Designing a minibinder for an archaeal GIY-YIG domain protein

Our target is a GIY-YIG domain-containing protein from Archaea.

Target sequence: MSVRKGTYVLFVTLGSDRNITVGARGPHLFKAGTYCYVGSAMAGLDQRLARHLAHEKTLKWHIDYLTTVCDSSEAWISYPEPIPECELADRVGALGGIPEMEHFGCSDCRCLTHLFRVDAGTKTDLVSELHLARYRSP

Starting binder: QLEEEGGLVVIQAGPVDIVYDSERNEVPAVDAGHSADELSPEEVARDIREAAAEYGVSAADLRRALRASLERLRRNPRLDSVLAGIERFVREQ

This is the structural model for those sequences.
Amino acid sequence: MSVRKGTYVLFVTLGSDRNITVGARGPHLFKAGTYCYVGSAMAGLDQRLARHLAHEKTLKWHIDYLTTVCDSSEAWISYPEPIPECELADRVGALGGIPEMEHFGCSDCRCLTHLFRVDAGTKTDLVSELHLARYRSP
Amino acid sequence: QLEEEGGLVVIQAGPVDIVYDSERNEVPAVDAGHSADELSPEEVARDIREAAAEYGVSAADLRRALRASLERLRRNPRLDSVLAGIERFVREQ
């Protein structure tokens, strides 16, 4: 099996309001709802997404603080011709994603954030307009 | 089932993903995520060492492969937060 490189969005649903401290950033109130996290996997989509979709893990990444407490999560990929990560984040915002936390999951781009709050309509528009494929574990 | 082809394995070592080619003893790719906290080189090196053991990859072989790749890795800005730890792992006996 070859190592697939690509970009992705991760939808993470919180069933209730959660006060979460993301690393050194201090506490942040996450309202109940669905969040969209934008990322890339340049060493392998399957391995990276398997980690993100696991509920139990050591907290290392920004997104880990959400995926370890969420009610559900799912991933959609941009592959084999991926939309670049920063462009993907820009398009999530343009399609109605509401930025949730500045500088979440981004360090090398001009994006405000890679974490957005989305409603069901926005989620539908995102996966359709960006031609994302639902990720299923191999 | 789909994690390996031709000797390739993806070693997930905390904040670092290492693609290791056991047939050529090479590291064709390294990736890092957006860490929530600043990572000490010791923590990163420990994560790599423990992951190598977990994946059944010789630490000595991985060190050699990573050492051969350091010039390339230093030029990759995605690795800035973990590079010192990779270098620490390479220097360990």
């Amino acid at each position: 099996m070859s190592v697939r490189k690509g970009t992705y969005v991760l939808f993470v649903t919180l069933g209730s309001d959660r006060n979460i401290t993301v690393g050194a950033r201090g506490p942040h109130l996450f309202k109940a709802g669905t969040y969209c996290y934008v990322g890339s996997a340049m060493a392998g989509l399957d391995q990276r997404l398997a980690r993100h979709l696991a509920h139990e893990k050591t907290l290392k990444w920004h997104i880990d603080y959400l995926t370890t407490v969420c009610d559900s999560s799912e991933a959609w990929i941009s592959y084999p011709e991926p939309i670049p990560e920063c462009e993907l984040a820009d398009r999530v915002g343009a399609l109605g994603g509401i930025p949730e936390m500045e500088h979440f999951g981004c360090s090398d781009c001009r994006c405000l954030t890679h974490l957005f709050r989305v409603d069901a309509g926005t989620k539908t528009d995102l996966v359709s307009e960006l031609h994302l494929a639902r990720y299923r574990s191999p | 089932q789909l994690e390996e082809e031709g000797g390739l394995v993806v070693i997930q070592a905390g904040p670092v993903d290492i693609v290791y080619d056991s047939e050529r003893n090479e590291v064709p790719a390294v990736d890092a995520g957006h860490s929530a906290d600043e990572l000490s080189p010791e923590e990163v090196a420990r994560d790599i060492r423990e992951a190598a053991a977990e994946y059944g990859v010789s630490a000595a072989d991985l060190r050699r492969a990573l050492r051969a790749s350091l010039e390339r890795l230093r030029r990759n800005p995605r690795l800035d937060s973990v590079l010192a730890g990779i270098e620490r792992f390479v220097r360990e006996q």

All the structures and effects that follow are computed predictions, plausible but untested by experiment.

1. We begin with G33P and D37A in the starting binder, our first reference, meaning the best design so far. Both sit in a loop, where G33 grazes target R48 and W61, and D37 hydrogen-bonds to the backbone of target A24. The pair is predicted to destabilize the complex greatly. No reliable binding pose emerges. Proline may distort the loop while alanine removes a hydrogen bond, but we cannot separate the two.

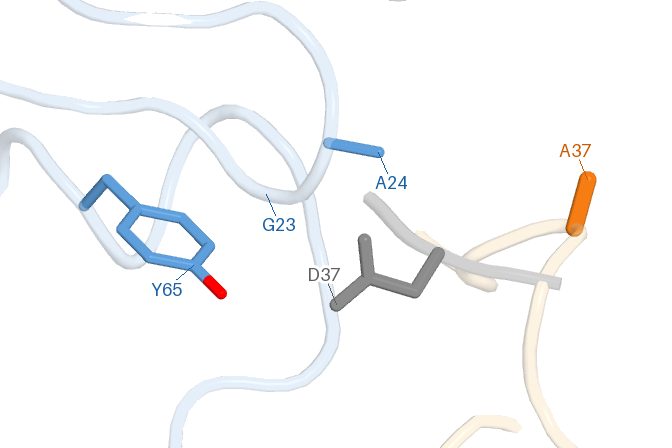
D37A is overlaid on the reference pose, with the old side chain gray, the new one orange, and target G23, A24 and Y65 blue. Dashes in these pictures mark polar contacts in a single prediction; the text follows the consensus of the predictions, so the two can differ.

2. Next come two strand substitutions, V10S and D31Y. Binder V10 rests against target Q47. Binder D31 lies against target M42 and A43, hydrogen-bonds to the M42 backbone and forms a salt bridge with target R48. The prediction is strong destabilization, with no dependable pose. Tyrosine is uncharged and may be too bulky here, while serine offers less packing surface than valine.

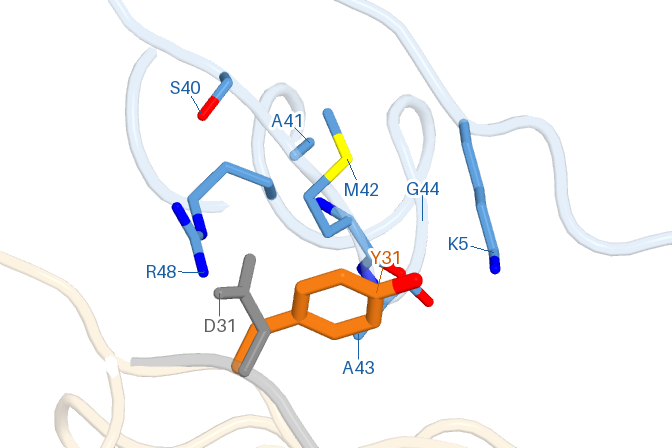
D31Y is placed in the reference pose beside target M42, A43 and R48.

3. Now take L2I and S35D, both in loops. Binder L2 has no lasting target contact, and S35 hydrogen-bonds to the backbone of target K60. This mutant is predicted to stabilize the complex and becomes the reference. Binder D35 nestles among target Y37, W61, H62, I63 and G105, hydrogen-bonding to Y37 and the backbones of H62 and I63. Its neighbors also change partners, with binder H34 trading a bond to target H62 for one to S107. A carboxylate can accept several hydrogen bonds at once, which probably suits this pocket, though L2I may contribute.

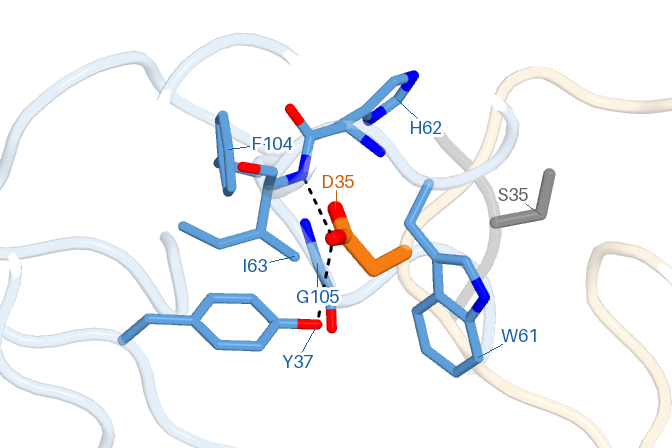
S35D appears among target Y37, W61, H62 and I63, with the old binder overlaid on the new pose.

4. E5D and A36D alter loop residues with only glancing contacts, E5 with target S2 and A36 with target K60 and H62. Together they are predicted to destabilize the complex severely. Binder D36 gains a salt bridge to target R25 and a hydrogen bond to H62, yet binder H34 loses contacts with target S107 and D108, and binder D35 stops packing against target Y37. The new attraction may pull the loop out of place.

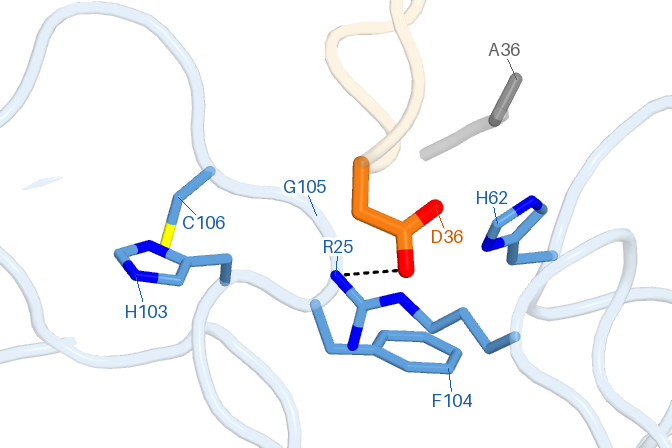
A36D faces target R25, H62 and F104, with the old binder superimposed on the new pose.

5. This mutant combines L8S, D31E and D35M. Binder L8, on the first strand, makes no regular contact, D31 holds target M42 and R48, and D35 fills the pocket by target Y37 and H62. We get a large predicted destabilization and no trustworthy pose. Methionine cannot reproduce aspartate's hydrogen bonds, a plausible cause, although the other substitutions may share the blame.

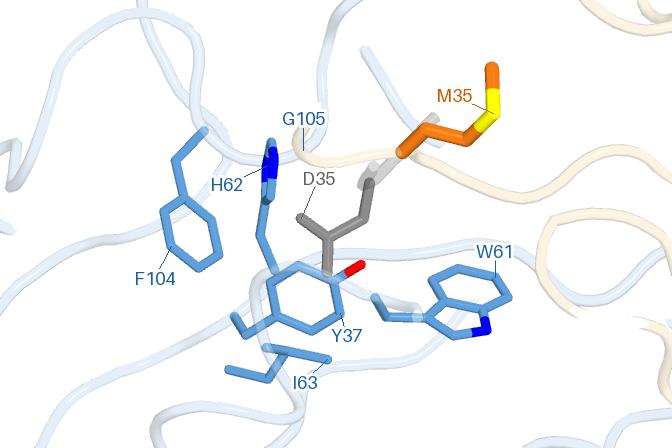
D35M is set into the reference pose among target Y37, W61, H62 and I63.

6. Consider L8V with D31N. Again, binder L8 has no steady partner, while D31 pairs with target R48 and bonds to the M42 backbone. The complex is predicted to be greatly destabilized, and its arrangement becomes uncertain. Asparagine is nearly the size of aspartate but neutral, which suggests that the charge matters, with the caveat that L8V could disturb the binder's fold.

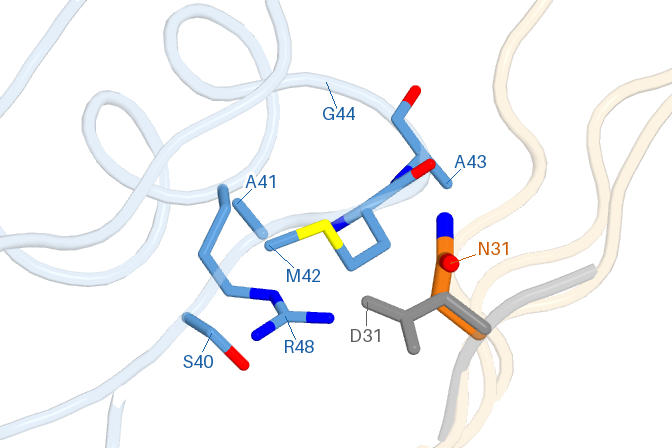
D31N is mapped onto the reference pose near target M42, A43 and R48.

7. Here we have E5K, P15A and D31S. Binder loop residues E5 and P15 skim target S2 and W61, respectively, and D31 engages target M42, A43 and R48. Strong destabilization is predicted, without a convincing pose. Serine is short and cannot form the salt bridge, probably the most serious of these losses.

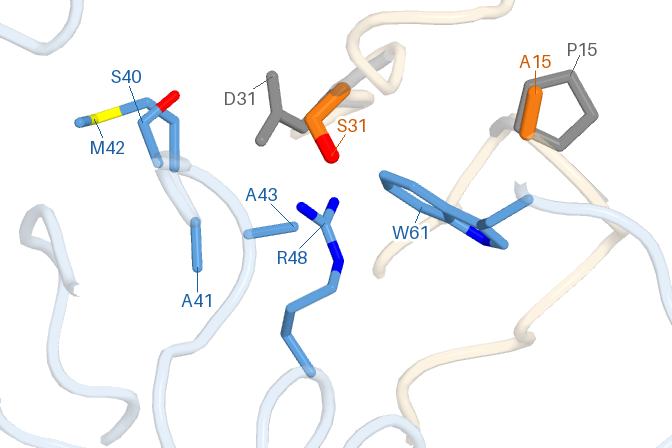
D31S and P15A are shown on the reference pose with target M42, R48 and W61.

8. We turn to E4Q, V19L and A36Q. Binder E4, in the N-terminal loop, touches target V3 and hydrogen-bonds to Q47. Binder V19, on the second strand, leans on target A43, and binder A36 brushes target K60 and H62. The trio is predicted to stabilize the complex greatly, so all three enter the reference. Binder L19 now reaches target V3, binder A29 covers target A43, and binder R78 gains a salt bridge to target D108. Of the new glutamines, Q4 has no steady contact and Q36 only faint ones. Broader hydrophobic packing is a reasonable explanation, but no substitution is tested alone.

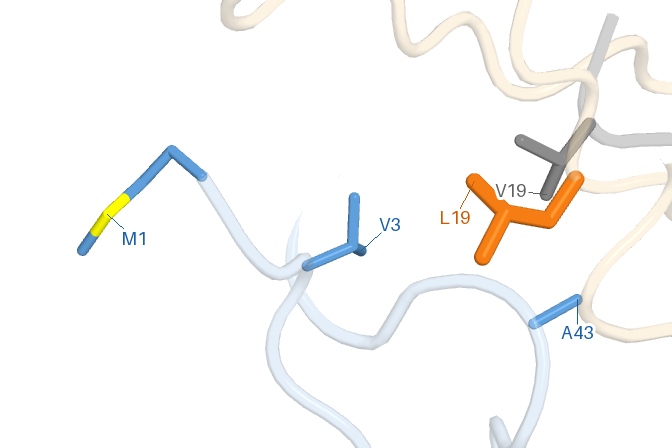
V19L is shown with target M1, V3 and A43.

9. Q12H and L19N both lie on strands. Binder Q12 lies against target Q47 and hydrogen-bonds to its backbone, while L19 contacts target V3. These substitutions are predicted to destabilize the complex sharply. Binder H12 keeps the Q47 contacts and adds target R51, while binder N19 bonds to the backbone of target A43. The bridge from binder R78 to target D108 disappears. A polar contact at position 19 may be poor compensation for lost hydrophobic packing.

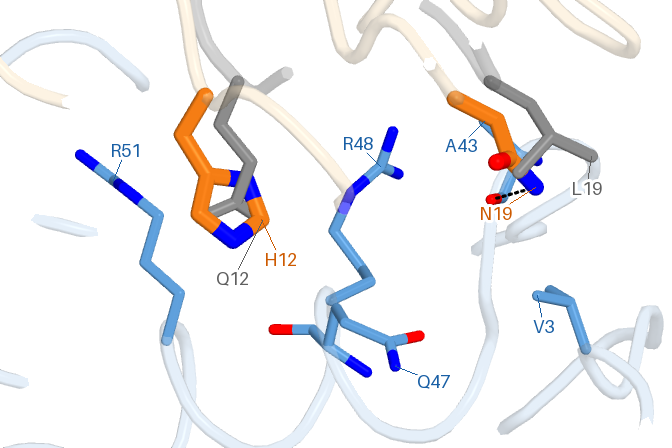
Q12H and L19N appear beside target V3, A43, Q47 and R51.

10. With V10G and Q36F, we change a strand residue resting on target Q47 and a loop residue grazing target K60 and H62. The model predicts destabilization. Neither replacement makes much contact, and binder H34 loses backbone hydrogen bonds to target C106 and S107. Glycine removes packing surface and may loosen the strand, while the phenylalanine ring apparently finds no pocket.

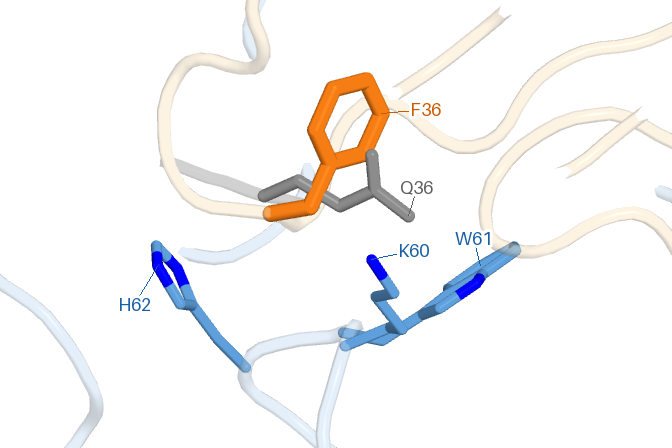
Q36F lies near target K60, W61 and H62.

11. Now come D17M, D35L and R78T. Binder D17, on the second strand, pairs with target R48, D35 occupies the pocket by target Y37, and loop residue R78 bridges to target E85 and D108. A large destabilization of the complex is predicted, and the binder cannot be placed reliably. Three charged groups vanish together, so lost salt bridges and lost pocket hydrogen bonds could both be responsible.

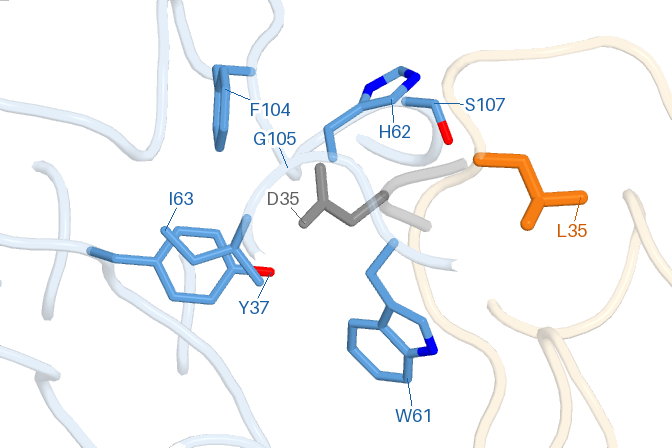
D35L is overlaid on the reference pose among target Y37, W61, H62 and G105.

12. D17Q and D37I replace two binder aspartates. D17 forms its salt bridge with target R48, and D37 sits against target G23 and A24, hydrogen-bonding to A24 and H62. This mutant is predicted to destabilize the complex. Binder Q17 hydrogen-bonds to target R48 and the G44 backbone, and binder I37 moves over to target K60, W61 and H62. These contacts seem not to repay the lost charge pairing and the released hold on target A24.

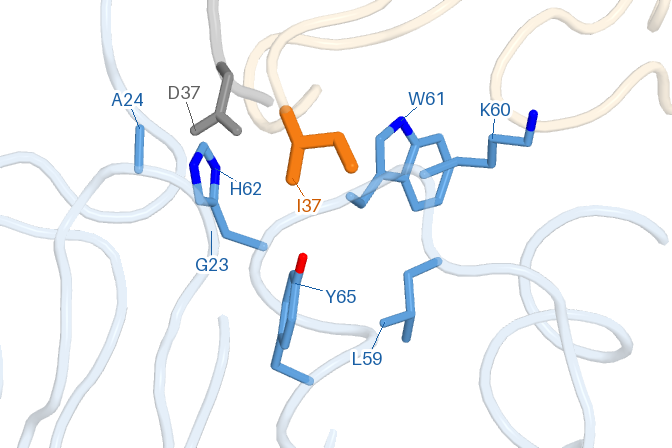
D37I is shown with target G23, A24, K60, W61 and H62.

13. At the binder's N-terminus, E3P and Q4L replace residues with no persistent target contact. Stabilization is predicted, and this mutant takes over as the reference. Binder L4 settles against target M1, V3 and Q47, whereas P3 only brushes target M1. Binder I2 gains packing against target M1 and A50, and its backbone bonds to target Q47. Leucine probably helps secure the tail on a nonpolar patch, and proline may limit its flexibility.

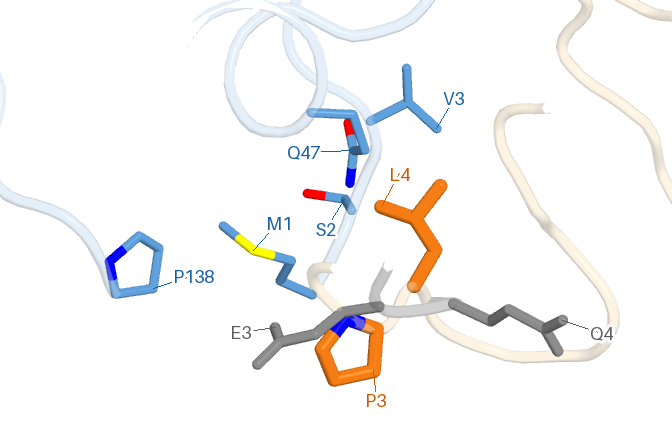
Q4L and E3P appear alongside target M1, V3 and Q47.

14. The next mutant carries Q12N, Q36A and D37A. Binder Q12 contacts target Q47 and R51, Q36 skims target K60, W61 and H62, and D37 hydrogen-bonds to target A24 and H62. The complex is predicted to be strongly destabilized. Binder N12 scarcely reaches its partners, neither alanine holds a contact, and binder I2 and H34 lose hydrogen bonds too. The side chains at 12 and 37 are probably now too short to do their jobs.

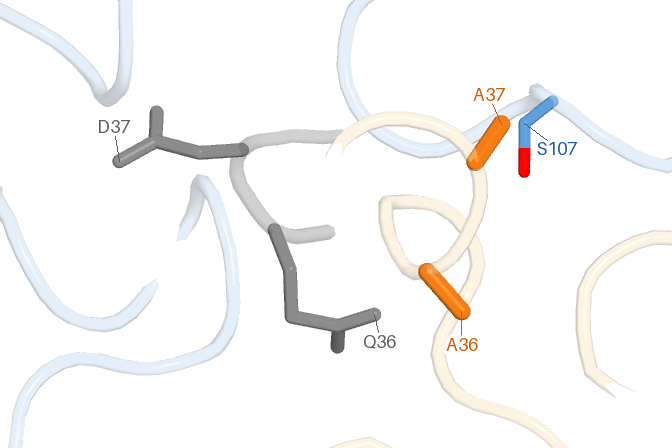
D37A and Q36A are shown with target S107, with the old binder laid over the new pose.

15. I2V and L4M alter the tail, where binder I2 touches target M1, D46, A50 and P138 and bonds to Q47, and binder L4 touches target M1, V3 and Q47. The pair is predicted to destabilize the complex. Binder V2 has no stable partner, M4 retains only target V3, and binder E5 loses its backbone bond to target M1. Both replacements are hydrophobic, so size and shape appear to matter as well.

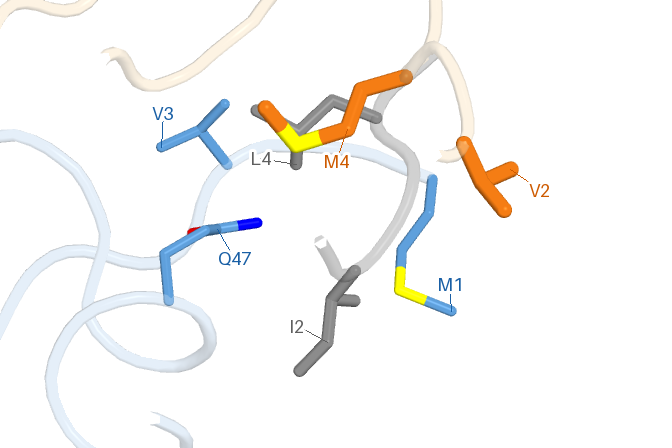
I2V and L4M appear near target M1, V3 and Q47, with the old binder fitted onto the new pose.

16. Take L4F, D37E and D47S. Binder L4 covers the patch around target V3, D37 holds target G23, A24 and H62, and D47, on the first helix, forms a salt bridge with target K60. Here the predicted destabilization is large. Binder F4 keeps leucine's partners and E37 most of aspartate's, but S47 lets go of the target. The missing salt bridge is a likely contributor, although the contacts hardly explain so large an effect.

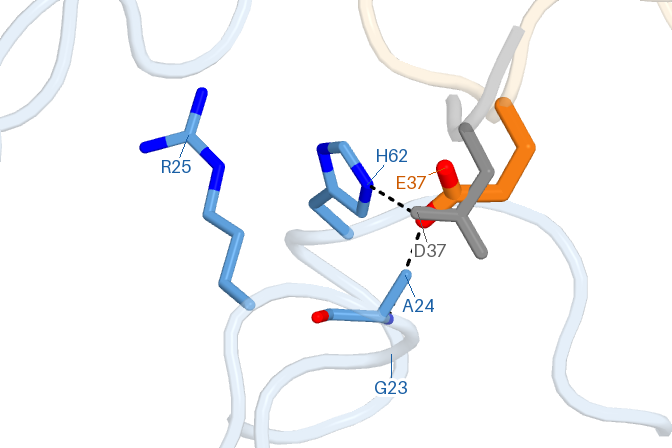
D37E sits beside target G23, A24, R25 and H62.

17. D31E comes paired with G33L. Binder D31 lies along target A41, M42 and A43 and pairs with R48, while binder G33 just grazes target W61. The substitutions are predicted to destabilize the complex. Binder E31 preserves the salt bridge and the bond to target M42, and binder L33 rests on target W61. However, E31 now hydrogen-bonds to target S40, and binder R78 loses its own bond there. The longer acid may displace a useful contact, or the loop may need glycine's flexibility.

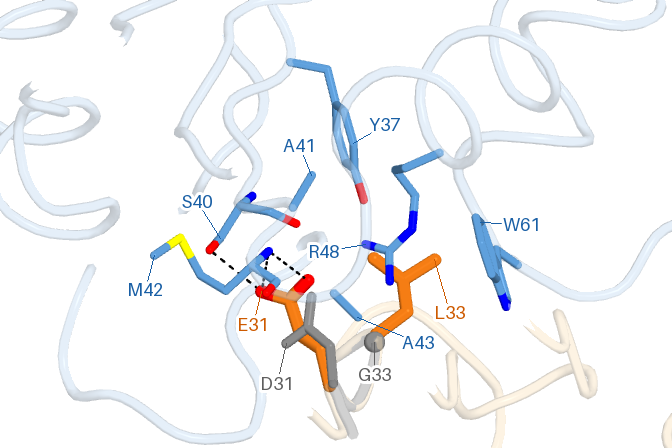
D31E and G33L are shown among target S40, M42, R48 and W61.

18. L4H, G33M and R78N all fall in loops. Binder L4 contacts target M1, V3 and Q47, G33 skims target W61, and R78 bonds to target S40 and E85. Predictions show a greatly destabilized complex. Binder M33 reaches target Y37 and W61, but binder H4 disengages, I2 loses contacts, and N78 merely brushes target D108. The added packing probably cannot offset a loosened tail and a lost salt bridge.

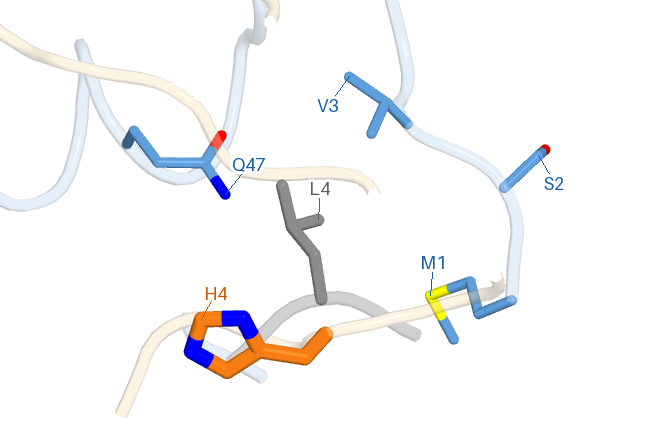
L4H is shown with target M1, S2, V3 and Q47.

19. In P3I with D31L, the binder's proline lightly touches target M1, and its aspartate bonds to target M42 and R48. This combination is predicted to destabilize the complex severely, leaving no credible pose. Leucine roughly matches aspartate's shape but offers neither charge nor side-chain hydrogen bonds, which is the likelier source of trouble.

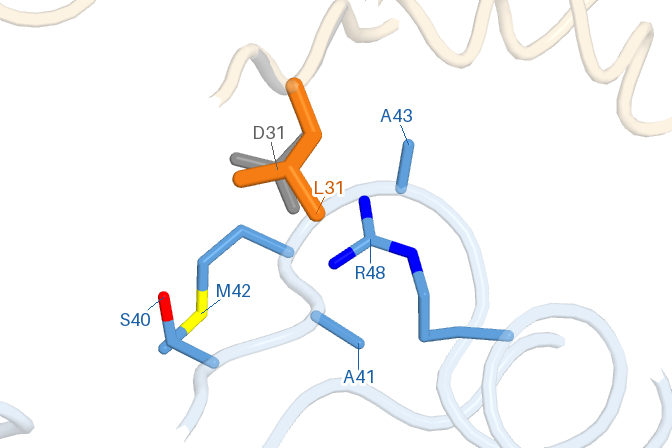
D31L is superimposed on the reference pose near target A41, M42, A43 and R48.

The best design overall is mutant 13, which carries L2I, E3P, E4L, V19L, S35D and A36Q relative to the start. Together these are predicted to stabilize the complex greatly, and the interface is modelled with confidence.

Final binder: QIPLEGGLVVIQAGPVDILYDSERNEVPAVDAGHDQDELSPEEVARDIREAAAEYGVSAADLRRALRASLERLRRNPRLDSVLAGIERFVREQ

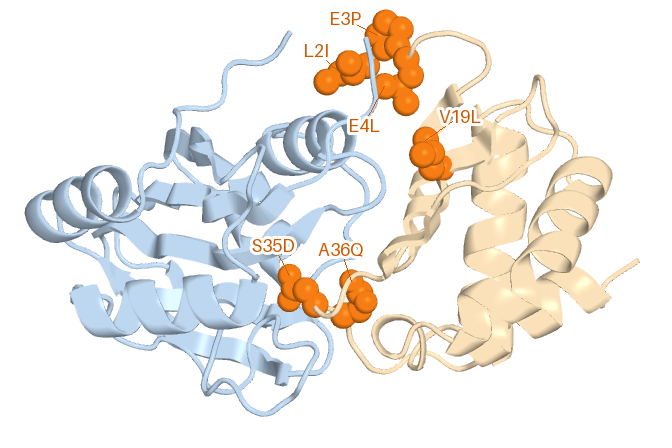
The whole final complex has the target in pale blue, the binder in pale orange, and side chains that differ from the start as orange spheres.

So what does this target want? Because substitutions always come in groups, our reading of single positions is an inference. The predictions favor aspartate at binder position 31, facing target R48 and the M42 backbone, and at 35, in the pocket by target Y37, H62 and I63. Every mutant that removes either aspartate is predicted to destabilize the complex. Around them, the favored binder keeps D37 for target A24 and H62, Q12 for target Q47, and three charge pairs: binder D17 with target R48, binder D47 with target K60, and binder R78 with target E85.

The predictions also favor branched hydrophobic side chains, binder I2, L4, V10 and L19, over the patch formed by target M1, V3, Q47 and A50. They argue against shrinking these residues or making them polar, against lengthening the acids at binder 31 and 37, and, more tentatively, against replacing binder G33 or placing an acid at 36. Above all, they disfavor gaining a new contact at the expense of those that hold the binder's central loop and tail in place.